# Reading a nanobody interface on ribosomal protein L34e

The target was 50S ribosomal protein L34e from a Candidatus Bathyarchaeota archaeon, possibly one domain of it: MMGITIVEYWPKSRFKVPNPVCDLCSTPLTDFPAPVVIHPFDYIMMRFMGNRLVGGYIMRGGLAMCRKCFETVMKELREKGETIIER

The starting binder was a 126-residue nanobody: EVQLVESGGGLVQPGGSLRLSCAASGRTFLVYVMAWFRQAPGQEREFVAGISPKGDSTLYADSVRGRFTNSRDNSKNTLYLQMNSLRAEDTAVYYCAAEFRLFGPLTFRVSTIDYWGQGTLVTVSS

Predicted starting complex, target first:
């Protein structure tokens, strides 16, 4: 992964399942809004295609994370010089 | 920082089996793709097997496919390599490797590995 990474924080209501889990460790998410780490291509698809309802609804294109996984991921991204855009 | 410690190497006859383990400590094990590489004397390190963070996708070098099984137990922060039907050409030092990768295909190159273990020797001798 090089370049740009998008981070959003999603309220529980934005998740399509009643009990969302961390995409890395499968632990149930308990703190909301929860961080979602998104590849720039998926971010573009969510902004343009989701607004135009391609296939009906926005596809999950990001990785939702618990606090522990998110902290590790953010540390690794910063150490690798990744540009992080938080929305 | 991640520390990786391999174990389970040893001397085995051709056709035999060994199980290697790699204990990880430090940062959360779950954010890394994990792999086994090996290095025979006079050779460069070569990819053997890789596994996704959740353990649900695996990749094998052609030379070991069907004989080796890579798995991980994320509750124990441990990576495993079950090696069956061992051959003399499997003799090498085996290294545990970790790479931070959130997106993209399951692929492995020595140059992209972020953390290495010290290695464990496997000798297959007739």
């Amino acid at each position: 992964m090089m370049g740009i990474t998008i981070v959003e924080y999603w309220p529980k209501s934005r998740f399509k399942v009643p009990n969302p889990v961390c995409d890395l460790c499968s632990t149930p998410l308990t703190d909301f809004p929860a961080p979602v780490v998104i590849h720039p291509f998926d971010y573009i698809m969510m902004r343009f295609m989701g607004n135009r309802l391609v296939g009906g609804y926005i596809m999950r294109g990001g990785l939702a994370m618990c606090r522990k996984c998110f902290e590790t991921v953010m540390k690794e991204l910063r150490e690798k010089g990744e540009t992080i855009i938080e929305r | 920082e991640v520390q990786l410690v391999e174990s389970g190497g040893g001397l085995v006859q051709p056709g035999g089996s060994l199980r290697l383990s790699c204990a990880a400590s430090g940062r959360t094990f779950l954010v890394y793709v994990m792999a086994w590489f090996r290095q025979a004397p006079g050779q460069e390190r070569e990819f053997v097997a890789g596994i996704s963070p959740k353990g649900d996708s695996t990749l094998y070098a052609d030379s070991v496919r069907g004989r080796f099984t890579n798995s991980r137990d994320n509750s124990k922060n441990t990576l495993y390599l079950q090696m069956n039907s061992l051959r003399a050409e499997d003799t090498a030092v085996y290294y545990c490797a970790a790479e931070f990768r959130l997106f993209g295909p399951l692929t492995f190159r020595v140059s992209t590995i972020d953390y290495w273990g010290q290695g464990t020797l496997v000798t297959v001798s007739s």

The site comprised a target helix spanning Lys68 to Lys80, a loop from Asp23 to Ser26, and a patch formed by Val37, Ile38, His39, Leu63 and Met65. Numbering is sequential along each chain and follows no antibody scheme.

All structures and outcomes were computed, so experiments might show something different. Each variant was made from the best binder so far, called the baseline, and compared with it.

## CDR2 and the target loop

Arginine went in place of binder Pro53, which had no steady target contact. The predicted interface was better than the baseline's, and the swap was kept. Arg53 only grazed target Leu24, against which binder Lys54 stopped packing. Binder Leu102 and Tyr115 gained packing on target Met65 and Glu76 respectively, so the benefit may have been indirect.

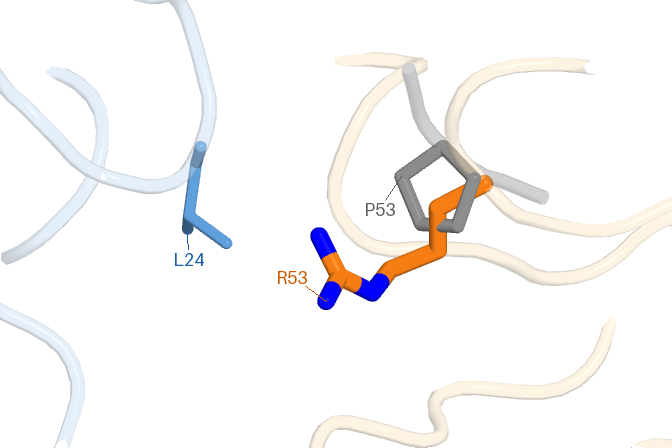
Arginine (orange, new) in place of Pro53 (gray, old), beside Leu24 (blue, target). Dashes in these pictures mark polar contacts in a single prediction; the text counts only contacts that most of the models share.

## CDR3 and CDR1 on the patch and helix

Tyrosine went in place of binder Phe103, which lay against target Val37, Ile38, His39 and Leu63. The modelled grip loosened. Tyr103 hydrogen-bonded to the Val37 backbone but stopped packing on Val37 and Ile38, and binder Leu102 lost target Met65. The bond apparently did not repay the lost packing.

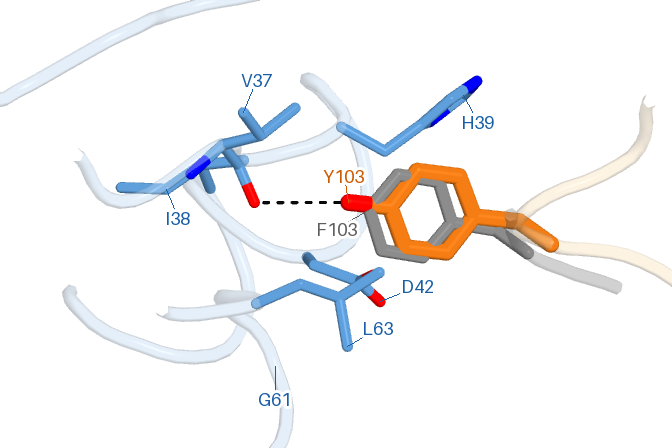
Tyrosine in place of Phe103, near target Val37, Ile38, His39 and Leu63.

Serine was tried in place of Phe103, on the same patch. The prediction put it far below the baseline. No reliable pose emerged; a small polar group presumably could not cover this largely hydrophobic surface.

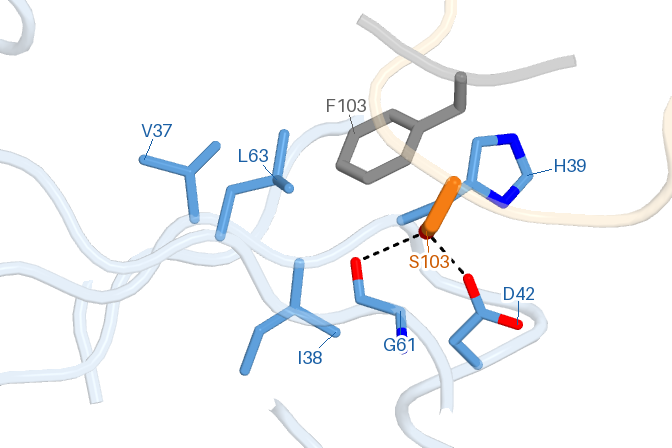
Serine in place of Phe103, with target Val37, Ile38, His39 and Leu63.

Glycine went in place of binder Arg27, which touched target Thr72 and formed salt bridges with Glu76 and Glu79. The computed complex was about as tight, and the baseline stayed. Gly27 made no steady contact, suggesting that the bridges added little overall, as often happens when water competes for charges.

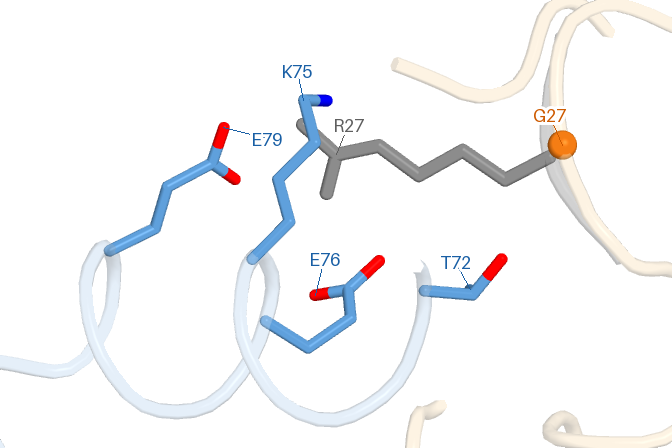
Glycine in place of Arg27, near target Thr72, Glu76 and Glu79.

Proline went in place of Phe103, the binder's contact with target Val37 and Ile38. The predicted interface was far worse. The binder could not be placed confidently, perhaps because proline both removed the aromatic ring and constrained the backbone.

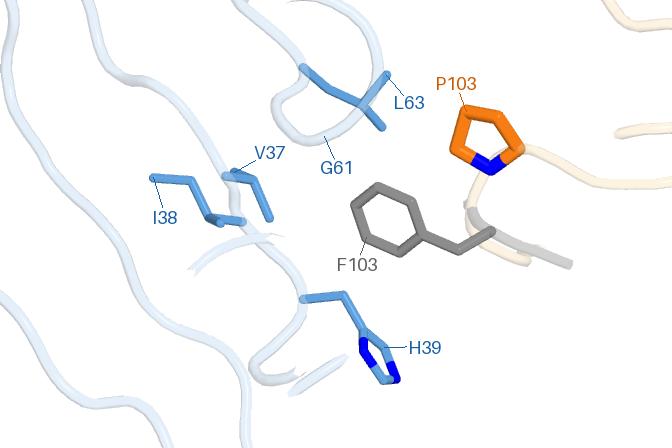
Proline in place of Phe103, with target Val37, Ile38 and His39.

Tyrosine went in place of binder Phe100, which rested on target Val73, Glu76, Leu77 and Lys80. The binder was expected to hold far more loosely. Its pose was uncertain, but the added hydroxyl may have fitted poorly against the helix.

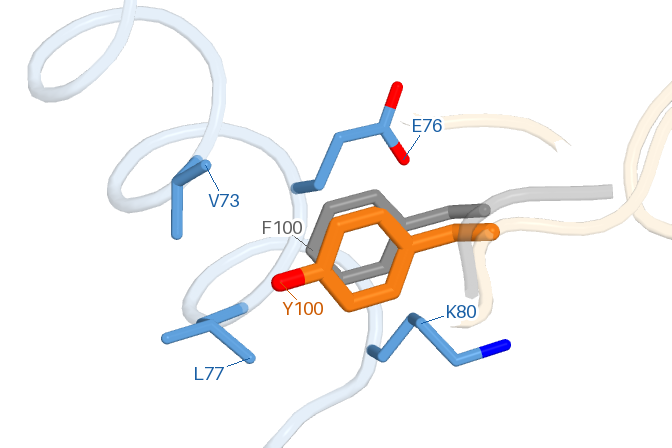
Tyrosine in place of Phe100, with target Val73, Glu76, Leu77 and Lys80.

## The target loop and its surroundings

One variant combined valine in place of binder Leu30, lysine in place of Arg53 and arginine in place of Lys54. Leu30 had touched target Cys25, while Arg53 grazed target Leu24 and Lys54 grazed target Asp23 and Leu24. The prediction placed it far above the baseline, which it replaced.

Val30 packed against target Leu24 and Cys25, Lys53 met Leu24, and Arg54 brushed Asp23, Leu24 and Ser26. Binder Val31 also gained target Cys69 and Val73. CDR1 seemed to sit more snugly, although this comparison alone could not credit any one swap.

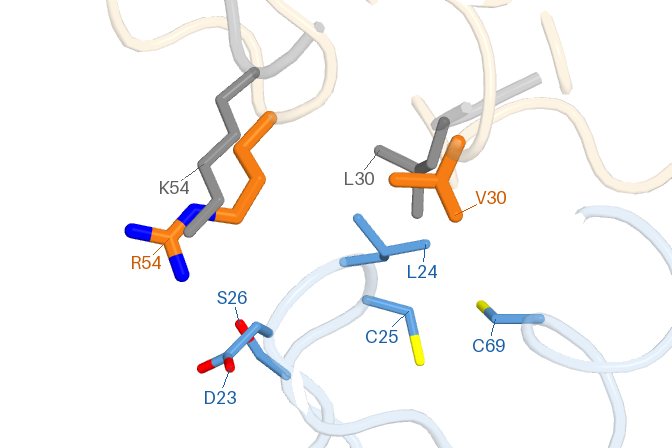
Arginine in place of Lys54 and valine in place of Leu30, near target Asp23 to Ser26.

Next came tyrosine in place of binder Arg54, lysine in place of Phe100 and histidine in place of Phe103. The old residues had met the target's loop, helix and patch respectively. The modelled complex was far weaker. It had no dependable pose, plausibly because two hydrophobic contacts became more polar at once.

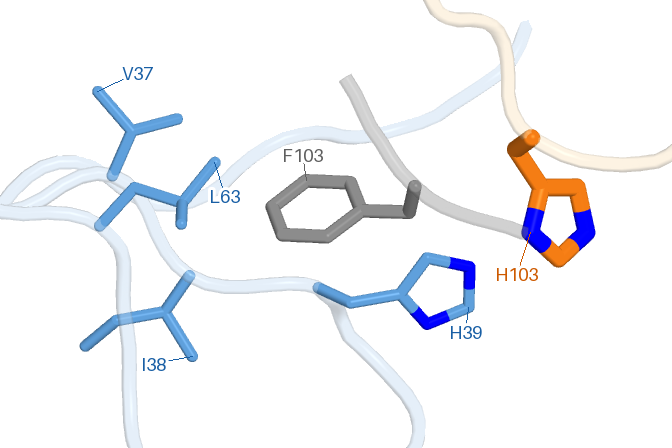
Histidine in place of Phe103, laid onto the earlier pose beside target Val37, Ile38, His39 and Leu63.

Proline in place of binder Thr28 accompanied leucine in place of Lys53. Thr28 had touched target Lys68 and Thr72, hydrogen-bonding to the latter, while Lys53 lay on target Leu24. The predicted interface was much worse. Pro28 kept the packing without the bond, and Leu53 only skimmed Leu24. Binder Val31 and Tyr115 lost packing on target Cys69 and Glu76 respectively. Either swap could have been responsible.

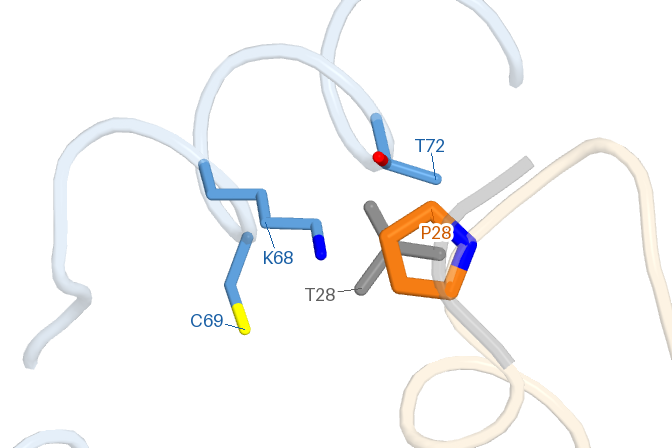
Proline in place of Thr28, near target Lys68, Cys69 and Thr72.

Arginine went in place of binder Lys53, which touched target Leu24, and lysine in place of Arg54, which brushed the same loop. The computed grip tightened, and both were kept. Arg53 packed against Leu24, while Lys54 hydrogen-bonded to target Ser26 and the Asp23 backbone, a plausible source of the gain. This baseline differed from the first variant only by Val30, which isolated valine's predicted benefit.

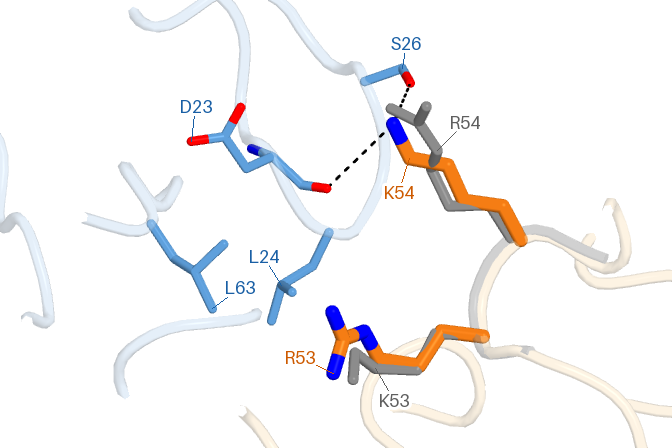
Arginine in place of Lys53 and lysine in place of Arg54, near target Asp23, Leu24 and Ser26.

## Along the helix face

Glutamine went in place of binder Tyr32, which lay on target Thr72 and Glu76 and hydrogen-bonded to Glu76. The prediction ranked it far below the baseline. No trustworthy pose resulted. Glutamine can also donate hydrogen bonds, so the ring's shape and packing probably mattered.

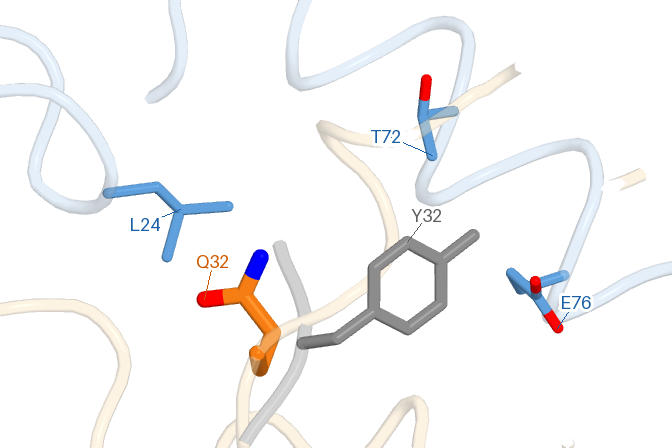
Glutamine in place of Tyr32, laid onto the earlier pose beside target Leu24, Thr72 and Glu76.

Another variant carried aspartate in place of binder Arg27, tyrosine in place of Val31 and glycine in place of Leu102. Arg27 had met target Thr72, Lys75, Glu76 and Glu79; Val31, target Cys69, Thr72 and Val73; and Leu102, target Leu63 and Val73. The modelled complex was much weaker. Its pose was unresolved, and charge repulsion, crowding and lost packing were all possible causes.

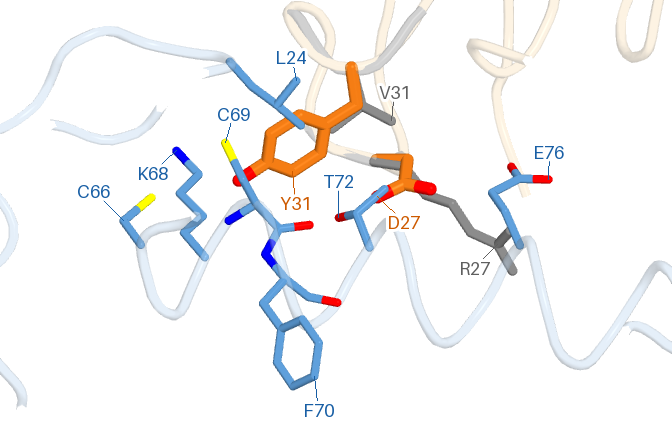
Tyrosine in place of Val31 and aspartate in place of Arg27, laid onto the earlier pose near target Cys69, Thr72 and Glu76.

## Around the CDR3 contacts

Asparagine went in place of binder Phe103, which still covered target Val37, Ile38, His39 and Leu63. The predicted interface was far poorer. Asn103 merely brushed His39, seemingly too short and polar for the patch.

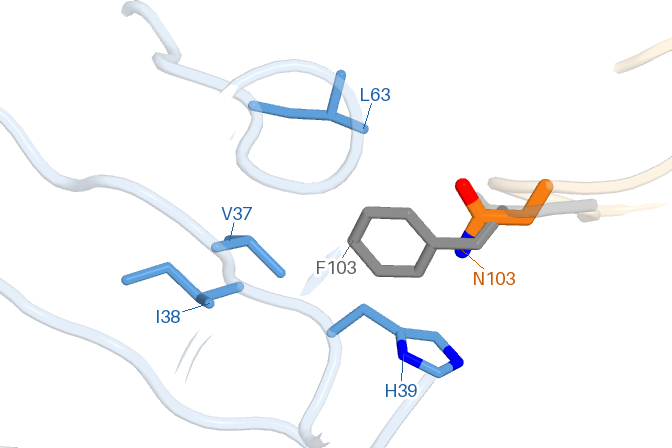
Asparagine in place of Phe103, near target Val37, Ile38, His39 and Leu63.

Alanine was tried in place of Phe103, facing those same residues. The expected grip was far looser. Ala103 only grazed target Tyr57, suggesting that a nonpolar side chain also needed bulk here.

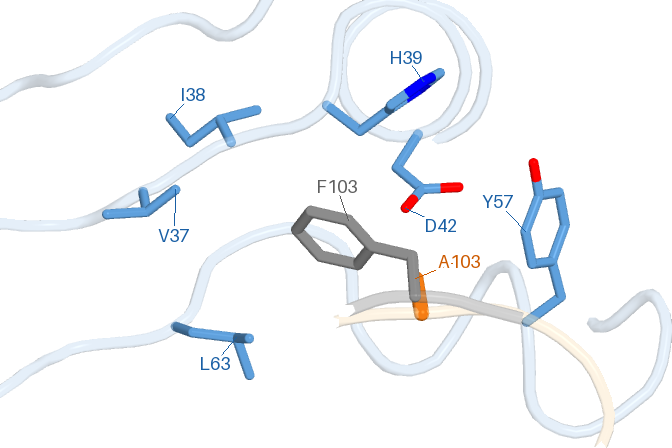
Alanine in place of Phe103, with target Val37, His39, Tyr57 and Leu63.

Prolines went in place of binder Lys54, which bonded to target Asp23 and Ser26, and Phe100, which lay along the helix. The calculation put this variant far below the baseline. It gave no reliable pose; lost contacts or distortion of either binder loop could have been the cause.

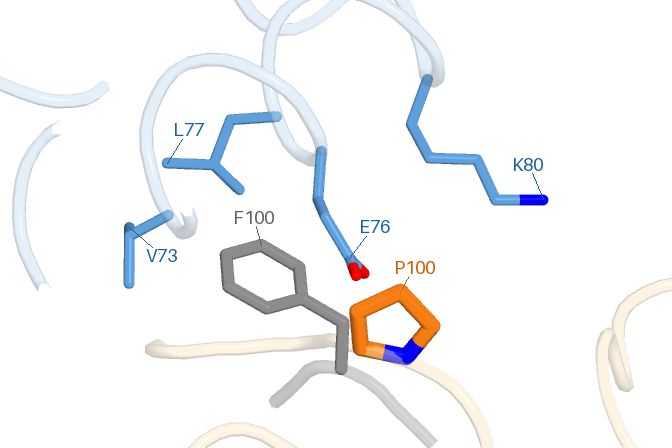
Proline in place of Phe100, with target Val73, Glu76, Leu77 and Lys80.

Tryptophan went in place of binder Phe100, amid target Val73, Glu76, Leu77 and Lys80. The computed complex was far weaker, with no settled pose. Together with the tyrosine result, this suggested little room for anything larger than phenylalanine.

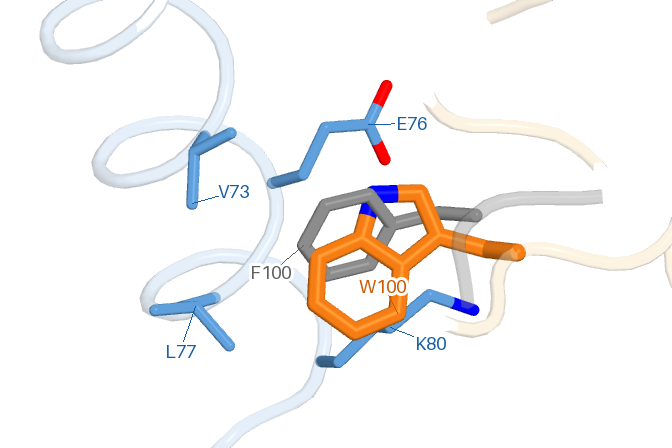
Tryptophan in place of Phe100, with target Val73, Glu76, Leu77 and Lys80.

Tyrosine in place of binder Phe100, on the helix, was paired with methionine in place of Phe103, on the patch. The predicted interface was much worse, and the pose uncertain. Tyrosine had already been costly alone, so methionine's effect remained unknown.

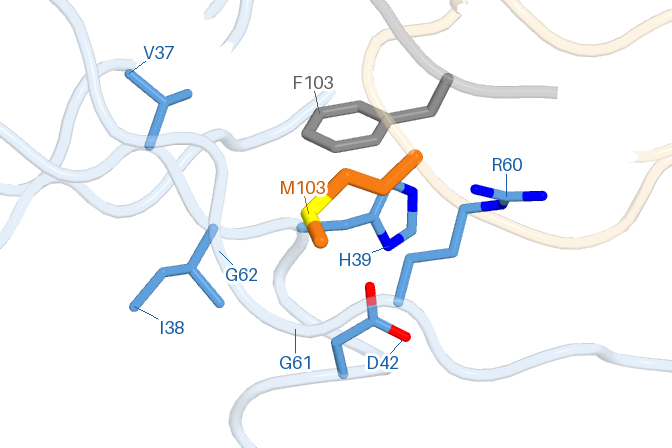
Methionine in place of Phe103, with target Val37, Ile38 and His39.

## CDR1 between loop and helix

Leucine went in place of binder Val30, which touched target Leu24 and Cys25, and serine in place of Thr112, which had no steady contact. The modelled grip was far looser. Leu30 kept both contacts and Ser112 made none, but binder Thr28 lost target Lys68, and binder Val31 lost target Cys69 and Val73. The longer leucine may have displaced CDR1, consistent with valine's earlier advantage, though serine could have contributed.

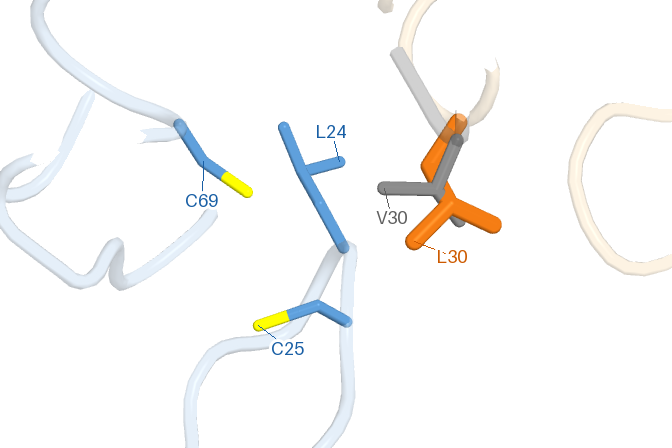
Leucine in place of Val30, near target Leu24, Cys25 and Cys69.

## The whole interface

The best design carried valine in place of Leu30 and arginine in place of Pro53. It had a confidently modelled interface and was predicted to bind far better than the start.

Its sequence was: EVQLVESGGGLVQPGGSLRLSCAASGRTFVVYVMAWFRQAPGQEREFVAGISRKGDSTLYADSVRGRFTNSRDNSKNTLYLQMNSLRAEDTAVYYCAAEFRLFGPLTFRVSTIDYWGQGTLVTVSS

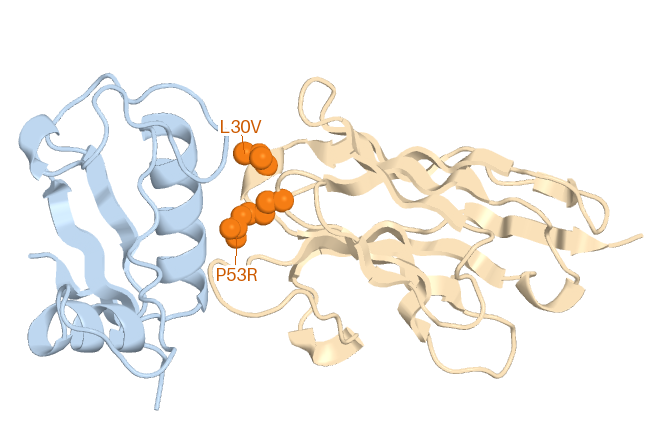
The final complex, with the target pale blue, the binder pale orange and side chains differing from the start as orange spheres.

The predictions favored a binder anchored by three rings: Phe103 on the target's hydrophobic patch, and Phe100 and Tyr32 on its helix. They preferred compact valine to leucine at binder position 30, and arginine to proline at 53, best paired with a hydrogen-bonding Lys54. Binder Thr28, Val31 and Leu102 added contacts but were never swapped alone, while Arg27's salt bridges appeared dispensable.

The swaps to avoid, by these predictions, were smaller or more polar residues at binder position 103, larger rings at 100, and glutamine at 32. This target seemed chiefly to reward closely fitted nonpolar side chains, supported by hydrogen bonds that cost no packing.